# Editing an antibody Fv against the sulfur carrier protein ThiS

Target, ThiS from a Myxococcales bacterium: MGEAPTDSANAVGVEVEIVVNGDATKLSGSSSVADLLVSLDMSDRRVAVAVNRNIVVRSSYRDVQLASGDRIEILEAVGGG

Starting Fv: VH: QVQLVESGAEVKKPGSSVKVSCKASGGLFDYDQFSWVRQAPGRGLEWMGRFIQLFNQANYAQNFPGRVTITADKSTSTVYMELRSLTSDDTAVYYCARGFFDLSFDVWGQGTMVTVSS VL: AIRMTQSPSTLSASVGDRVTITCRASQTIRDFLAWYQQKPGKAPKLLIYDANSLQSGVPSRFSGSGSGTEFTLTISSLQPDDFATYYCQQHDPNQPPTFGQGTRLEIK

Backbone model:
Amino acid sequence: MGEAPTDSANAVGVEVEIVVNGDATKLSGSSSVADLLVSLDMSDRRVAVAVNRNIVVRSSYRDVQLASGDRIEILEAVGGG
Amino acid sequence: QVQLVESGAEVKKPGSSVKVSCKASGGLFDYDQFSWVRQAPGRGLEWMGRFIQLFNQANYAQNFPGRVTITADKSTSTVYMELRSLTSDDTAVYYCARGFFDLSFDVWGQGTMVTVSS
Amino acid sequence: AIRMTQSPSTLSASVGDRVTITCRASQTIRDFLAWYQQKPGKAPKLLIYDANSLQSGVPSRFSGSGSGTEFTLTISSLQPDDFATYYCQQHDPNQPPTFGQGTRLEIK
């Protein structure tokens, strides 16, 4: 846990502002696809993800960073528990 | 390049069922969603349901309660739509359509005319 | 279900005219709006998705605009090949897709 606290010190106006399935969504700090799925409580869900119409496979979730203005589509399997 | 080729026109009696096929040249891709959309003569377009390849799951429009089944066979690259309990109101052209990841349909079959008459 | 309403129902115009067709949604669909062209006896052809994104292979005289509940399709200089019926369609990921009733474009 050695990450600098500068992100929290600069939090005002410093957020990633994205659109998820058409809904405006804000992410603070670290902003990978994996982080988004955690924030939506979807990390264990059966999903498919696209960022700006490009597929992001599960093995890439931690490596794909989101930027303000990104459009994310999440498709979830129905009825899976 | 995906092309969708549908089965031939059908003439059906009321109360029967019809099953239309849609073969995808180039295969069924994991992130494709295949929909069935119908159009009665001189009328607009009506979405019937979709099949999501990645999840092997179908979703259906609510205006066809219990009458529609959509399936896929990946080994033959074919998607099927079965409509049961036909009435004359079901006379229409039935299109299969593909959306890559979403339901903006960028590839369409040529359409299958289904005529329901006594 | 989200209702999609197009206007006008029929539009007559001359080659070279600028043509605008309007589509309204009964609730916000953000920018999840597609436009299709359909000629008699043919399947619809996707022109525009995400309100203003031009589908590959579609002539640049076609453009889309709008967000929320009001959208337009514009043909900047009408060509004879553009005689057709045009449909809007919402593709909101949270809703089953629905189509407008269509706009028939007639060349004078």
């Amino acid at each position: 846990m050695g990450e600098a606290p500068t992100d929290s010190a600069n939090a005002v106006g410093v957020e990633v502002e994205i659109v998820v399935n058409g809904d405006a969504t804000k992410l603070s700090g670290s902003s990978s696809v994996a982080d988004l799925l955690v924030s939506l409580d979807m990390s264990d869900r059966r999903v498919a993800v696209a960022v700006n119409r490009n597929i992001v496979v599960r093995s890439s979730y931690r490596d794909v960073q989101l930027a303000s203005g990104d459009r994310i589509e999440i498709l979830e399997a129905v009825g899976g528990g | 390049q995906v092309q969708l080729v549908e089965s031939g026109a059908e003439v059906k009696k009321p109360g029967s069922s019809v099953k239309v096929s849609c073969k995808a040249s180039g295969g069924l891709f994991d992130y494709d969603q295949f929909s069935w959309v119908r159009q009665a003569p001189g009328r607009g377009l009506e979405w019937m349901g979709r099949f999501i390849q990645l999840f092997n799951q179908a979703n259906y429009a609510q205006n066809f309660p219990g009458r529609v089944t959509i399936t896929a066979d990946k080994s033959t690259s074919t998607v099927y739509m079965e409509l049961r309990s036909l009435t004359s109101d079901d006379t229409a052209v039935y299109y299969c359509a593909r959306g890559f990841f979403d339901l903006s349909f960028d590839v369409w079959g040529q359409g299958t005319m289904v005529t329901v008459s006594s | 279900a989200i209702r999609m309403t197009q206007s006008p129902s029929t539009l007559s115009a001359s080659v070279g005219d600028r043509v605008t067709i309007t589509c309204r949604a009964s609730q916000t669909i953000r920018d999840f709006l597609a436009w299709y062209q359909q000629k008699p006896g043919k399947a619809p052809k996707l022109l525009i998705y995400d309100a203003n994104s031009l589908q590959s292979g579609v002539p640049s005289r076609f453009s889309g605009s709008g967000s929320g509940t009001e959208f337009t399709l514009t043909i900047s200089s009408l060509q004879p090949d553009d005689f057709a019926t045009y449909y809007c369609q919402q593709h909101d990921p949270n809703q089953p897709p629905t189509f407008g009733q269509g706009t028939r474009l007639e060349i004078k």

Numbering runs sequentially along each chain. All structures and binding effects here are computed estimates that would need experimental confirmation.

The site lies mostly on strands and their adjoining loops. The heavy chain covers a hydrophobic patch around target A48, V49, A50, I55 and L75. The light chain meets a polar rim that includes target N21, G22, D23, R53 and R71, with target E73 between the two regions. Each round edits the parent sequence, meaning the best design so far.

## Round 1: light R30S + F32W

Predicted affinity after light R30S + F32W stands far below that of the parent sequence. In CDR-L1, light R30 forms a salt bridge with target D23 and a hydrogen bond to the backbone of target G22, which light F32 also touches. Serine removes the charge and tryptophan adds bulk. The variant cannot be placed reliably, and either edit could be responsible.

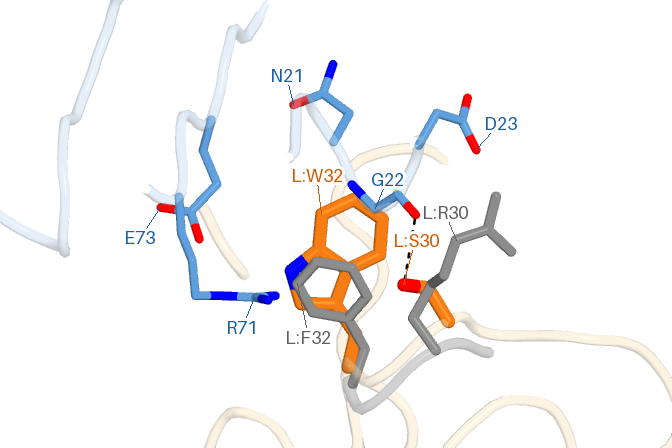
Light R30S + F32W near target N21, G22, D23, R71 and E73, with old side chains gray, new ones orange and target residues blue. Dashes in these pictures mark polar contacts in a single prediction; the text follows the consensus of the predictions, so the two can differ.

## Round 2: light R30T

Versus the parent sequence, the light R30T variant is predicted to be a much weaker binder. Threonine is short and neutral, so it cannot reproduce the salt bridge to target D23. Changing this arginine alone is enough to leave the binding mode uncertain.

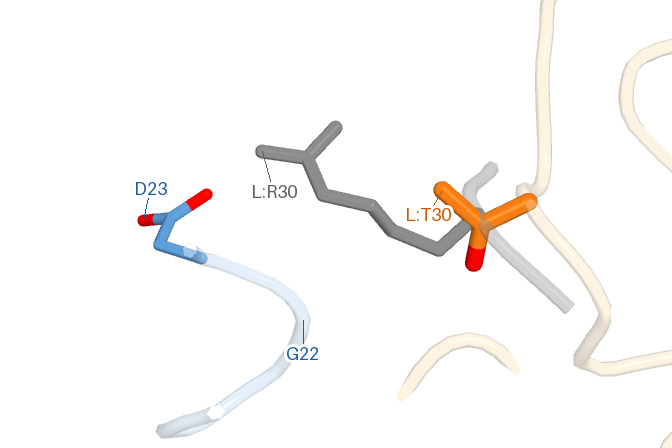
Light R30T beside target G22 and D23.

## Round 3: light R30A

According to the structural model, light R30A greatly decreases binding. Alanine offers neither charge nor side-chain hydrogen bonds to target G22 and D23, and no dependable complex emerges. This suggests that threonine's problem is the missing arginine, more than its own branched shape.

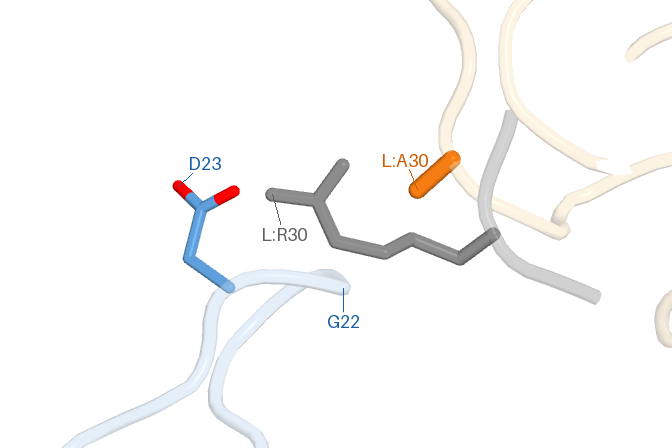
Light R30A beside target G22 and D23.

## Round 4: heavy F55W + S104R

Modelled binding, given heavy F55W + S104R, drops sharply. Heavy F55 in CDR-H2 nestles among target R46, V47, L75, E76 and A77, while heavy S104 in CDR-H3 only grazes target R53. Tryptophan may crowd the first site and arginine may repel target R53, but the variant has no reliable placement to test either idea.

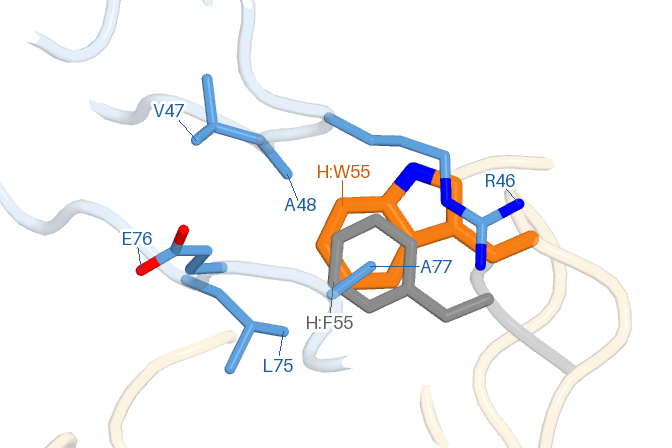
Heavy F55W with target R46, V47, A48, L75, E76 and A77.

## Round 5: heavy Q57E + light R30Y

For heavy Q57E + light R30Y, the predicted outcome is a large loss of affinity. Heavy Q57 touches target A77 and hydrogen-bonds to the backbone of target V78. Glutamate lacks its amide donor, and tyrosine gives up the charge facing target D23. The complex is too uncertain to apportion the loss.

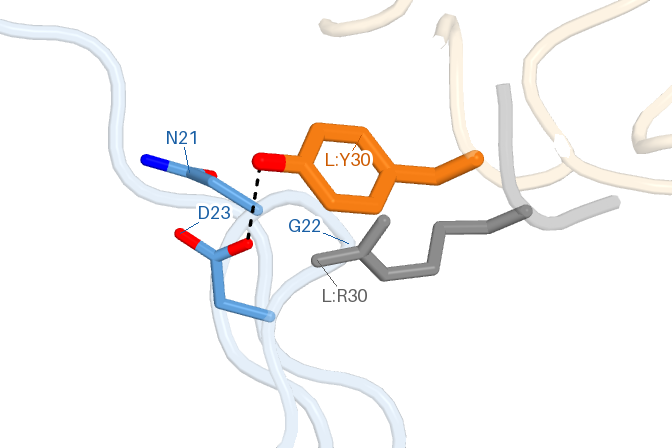
Light R30Y near target N21, G22 and D23.

## Round 6: heavy L103S + light F32Y

As far as predicted binding goes, heavy L103S + light F32Y is beneficial. Where phenylalanine touches only target G22, light Y32 also reaches target N21 and E73, hydrogen-bonding to E73 and the G22 backbone. Heavy F55 gains a backbone hydrogen bond to target R46. Light R30 loses its bond to the target G22 backbone, and light P93 its contact with target N21.

Heavy 103 makes no consistent contact before or after. A hydroxyl suited to the polar rim is therefore the likelier explanation, though neither edit is tested alone. Both enter the parent sequence.

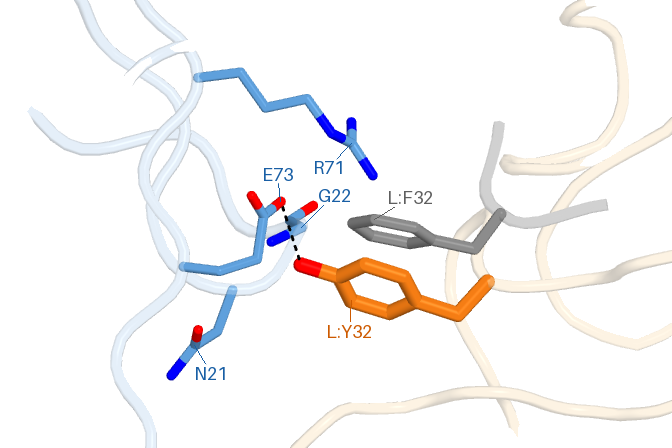
Light F32Y among target N21, G22, R71 and E73.

## Round 7: heavy F100L + light Y32V

Computed affinity after heavy F100L + light Y32V falls far below that of the parent sequence. Heavy F100 now only brushes target R53, whereas light Y32 bonds to target G22 and E73. Valine lacks both the reach and the hydroxyl, making it the stronger suspect, but the edits are coupled and the new binding mode is unresolved.

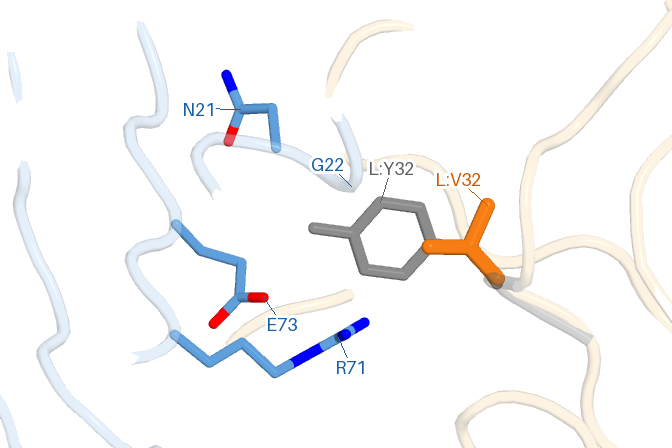
Light Y32V, laid onto the earlier design's pose, near target N21, G22, R71 and E73.

## Round 8: light R30V + Y49W

The light R30V + Y49W variant is expected to bind much more weakly than the parent sequence. Light R30 now hydrogen-bonds to the target N21 backbone while still pairing with target D23, and valine can do neither. Framework residue light Y49 rests against target R53. With no trustworthy complex, tryptophan's own effect there remains unknown.

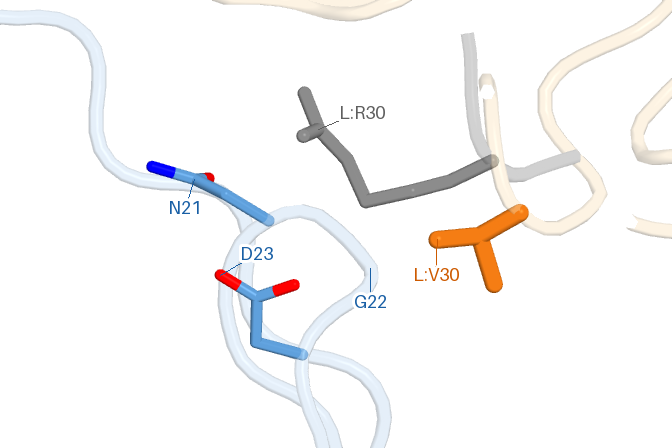
Light R30V near target N21, G22 and D23.

## Round 9: heavy L54I + light P93N

In the model, heavy L54I + light P93N decreases binding. Heavy L54 lies against target A48, which the differently branched isoleucine scarcely reaches. In CDR-L3, light 93 trades contact with target E73 for target L75, and heavy S104 loses a hydrogen bond to target R53. Looser packing or the loss of proline's rigidity could contribute.

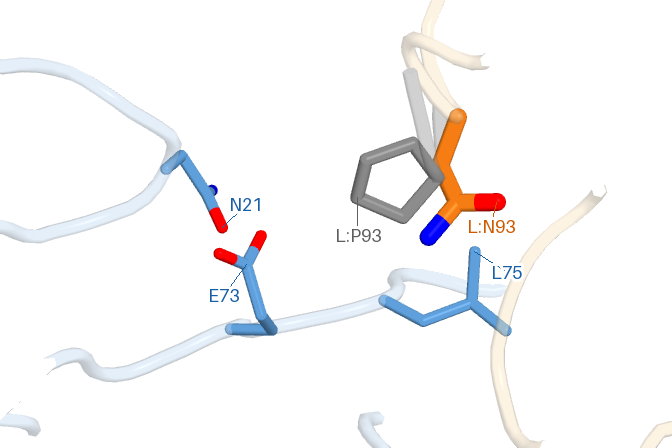
Light P93N with target N21, E73 and L75.

## Round 10: heavy Y31F + light P93M

With heavy Y31F + light P93M, predicted binding drops steeply. Heavy 31 in CDR-H1 keeps its contacts with target A48, I55 and V57. Methionine extends light 93 from target E73 to I74 and L75, and light Y32 gains a bond to the target N21 backbone. However, light D50 loses its salt bridge to target R71. That may matter, but the contacts do not fully explain so large a decline.

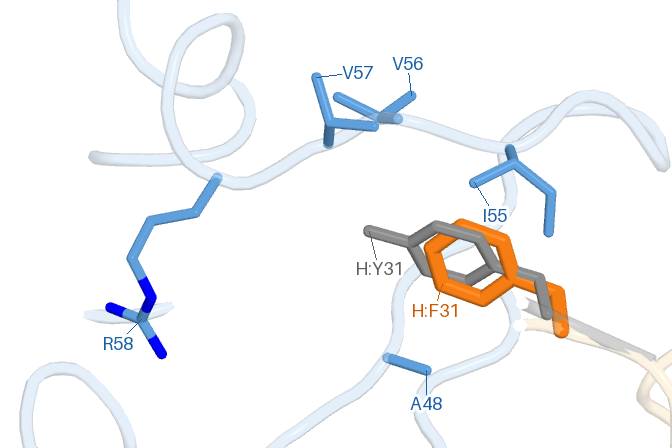
Heavy Y31F beside target A48, I55, V56, V57 and R58.

## Round 11: heavy Y31H + S104G

Heavy Y31H + S104G brings a large predicted loss of affinity. Histidine presents a smaller, more polar ring to hydrophobic target A48, I55 and V57, and glycine removes the hydroxyl available to target R53. Either could hurt, and the variant's position on the target is unsettled.

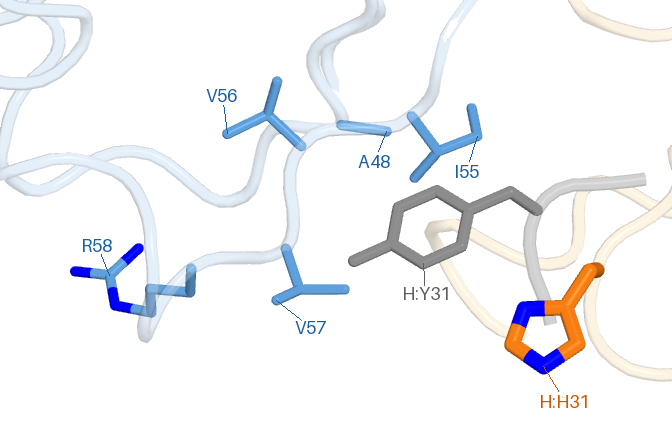
Heavy Y31H, laid onto the earlier design's pose, beside target A48, I55, V56, V57 and R58.

## Round 12: light R30Y

For modelled binding, light R30Y is detrimental. Tyrosine still touches target G22 and D23, but the salt bridge to D23 and the hydrogen bond to the target N21 backbone disappear. Covering the same surface apparently cannot replace arginine's polar interactions.

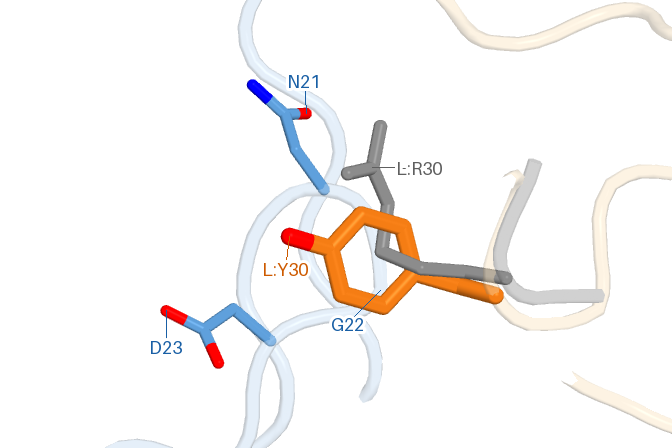
Light R30Y near target N21, G22 and D23.

## Round 13: heavy F101L

Predicted affinity after heavy F101L stands above that of the parent sequence. Leucine keeps this CDR-H3 position against target A48, V49, A50, I55 and E73, while letting go of target L75. Heavy D102 and light D50 lose their salt bridges to target R53, heavy D102 approaches the like-charged target E73, and heavy Y31 leaves target I55.

These contacts do not account for the gain, though a smaller aliphatic side chain may sit more comfortably on the patch. The edit joins the parent sequence.

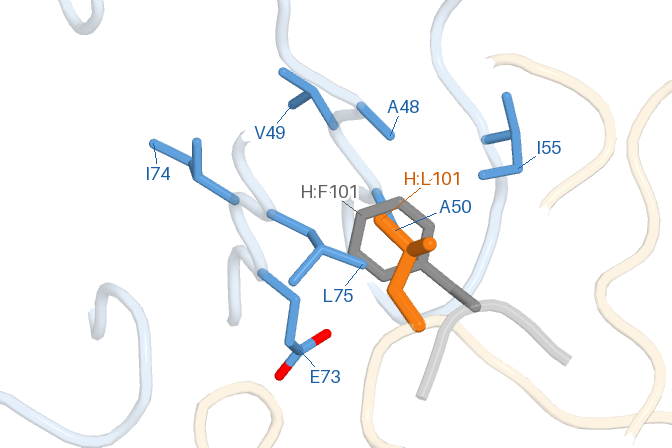
Heavy F101L against target A48, V49, A50, I55, E73, I74 and L75.

## Round 14: heavy D102F

Versus the parent sequence, heavy D102F is predicted to give the weaker binder. Phenylalanine removes the like-charge pairing with target E73 and spreads across target A48, A50, I55, E73, I74 and L75. Meanwhile, heavy L101 shifts from target A48 to L75, heavy L54 leaves target I55, and heavy F100 leaves target R53. The ring may be displacing useful neighbors.

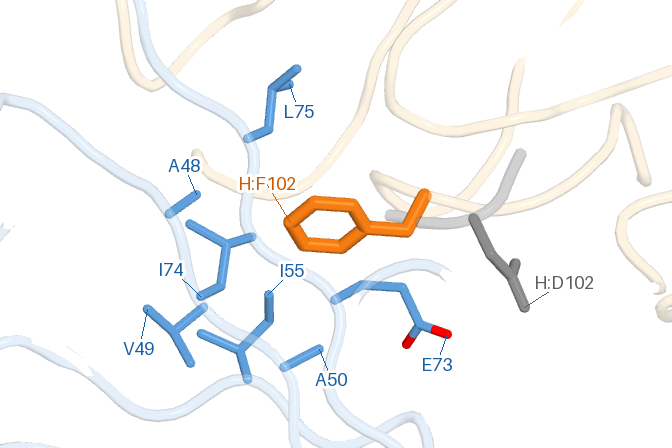
Heavy D102F against target A48, V49, A50, I55, E73, I74 and L75.

## Round 15: light R30Y

According to the model, light R30Y greatly decreases binding in the heavy L101 background. Tyrosine again touches target G22 and D23 without arginine's salt bridge or its bond to target N21. Heavy Y31 and F100 gain contact with target I55 as heavy L54 loses it, which evidently does not compensate.

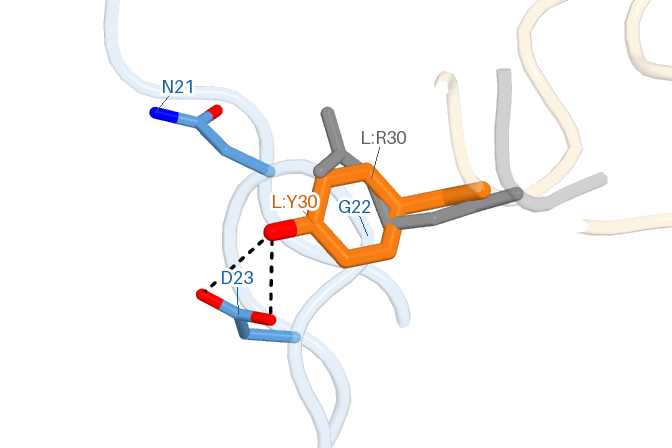
Light R30Y beside target N21, G22 and D23.

## Round 16: light R30Y + H91Y

Computed binding, given light R30Y + H91Y, falls a long way. Light H91 has no lasting target contact, and the variant yields no credible complex. Since light R30Y alone already causes a large predicted loss, little can be concluded about light H91Y.

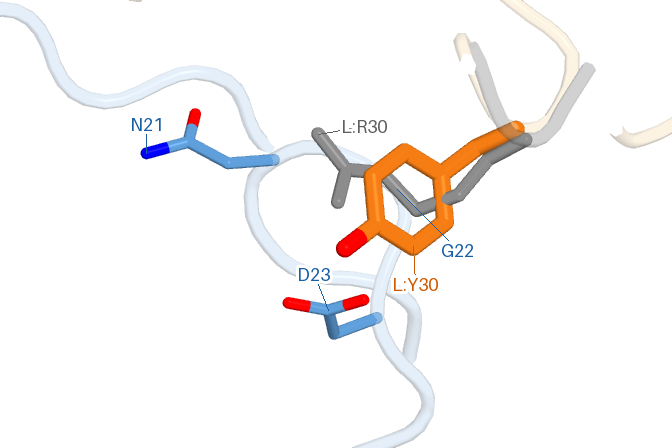
Light R30Y, laid onto the earlier design's pose, near target N21, G22 and D23.

## Round 17: heavy Y31W

For heavy Y31W, the prediction is a large loss of affinity. The bigger ring moves from target V57 to I55, and heavy L54 loses its own contact with target I55, possibly through crowding. The salt bridges from heavy D102 and light D50 to target R53 return without rescuing the design.

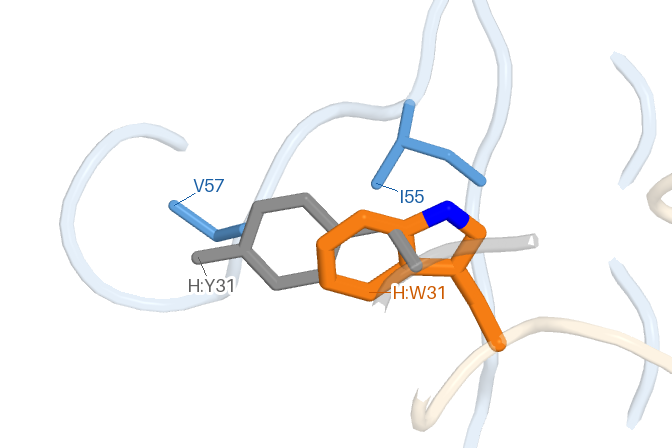
Heavy Y31W with target I55 and V57.

## Round 18: heavy Q53P

As far as expected binding goes, heavy Q53P is unfavorable. Neither residue holds a stable target contact, so proline may act by reshaping CDR-H2. Heavy Y31, R50 and Q57 gain contacts, but heavy L54 leaves target I55 and light Y32 no longer rests against target E73.

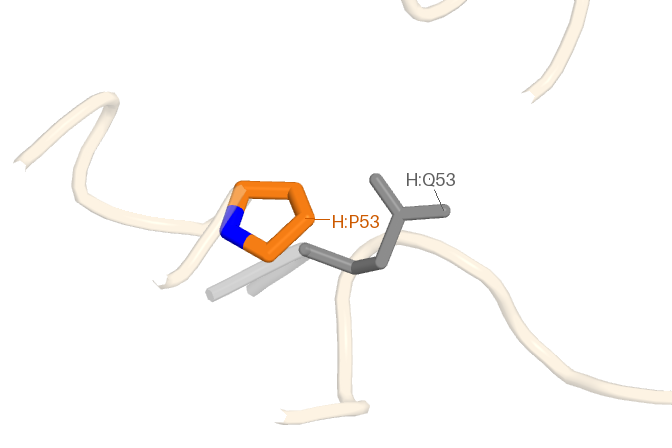
Heavy Q53P, with no target residue close enough to be drawn.

## The resulting design

The best design comes from round 13 and carries heavy F101L + L103S with light F32Y. It is predicted to bind far better than the starting Fv, with moderate confidence in the modelled interface.

Final sequence: VH: QVQLVESGAEVKKPGSSVKVSCKASGGLFDYDQFSWVRQAPGRGLEWMGRFIQLFNQANYAQNFPGRVTITADKSTSTVYMELRSLTSDDTAVYYCARGFLDSSFDVWGQGTMVTVSS VL: AIRMTQSPSTLSASVGDRVTITCRASQTIRDYLAWYQQKPGKAPKLLIYDANSLQSGVPSRFSGSGSGTEFTLTISSLQPDDFATYYCQQHDPNQPPTFGQGTRLEIK

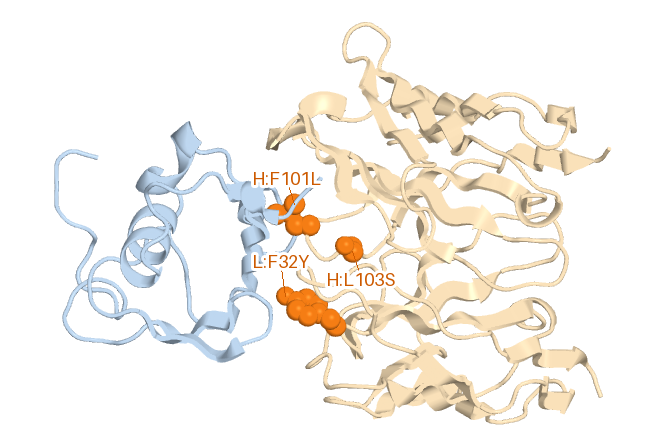
The whole final complex, with the target pale blue, the binder pale orange and side chains that differ from the start as orange spheres.

## What ThiS wants from a binder

On the polar rim, the predictions favor arginine at light 30, pairing with target D23 and bonding to the nearby backbone. Every replacement tried fares worse. They also favor tyrosine at light 32, bonding to target G22 and E73, although it arrives together with heavy L103S. In the final model, light D31 and D50 pair with target R71, while heavy S104 and light Q55 hydrogen-bond to target R53.

On the hydrophobic patch, the predictions favor leucine over phenylalanine at heavy 101, against target A48, V49, A50 and I55. Tyrosine at heavy 31 is preferred to tryptophan. Heavy L54 and F55 complete the packing, though their replacements are tested only in pairs.

The predictions argue against removing the charge at light 30, adding bulk at heavy 31 or 102, and placing proline at heavy 53. Extra contacts or restored salt bridges do not by themselves signal better predicted binding, especially when neighboring residues are displaced.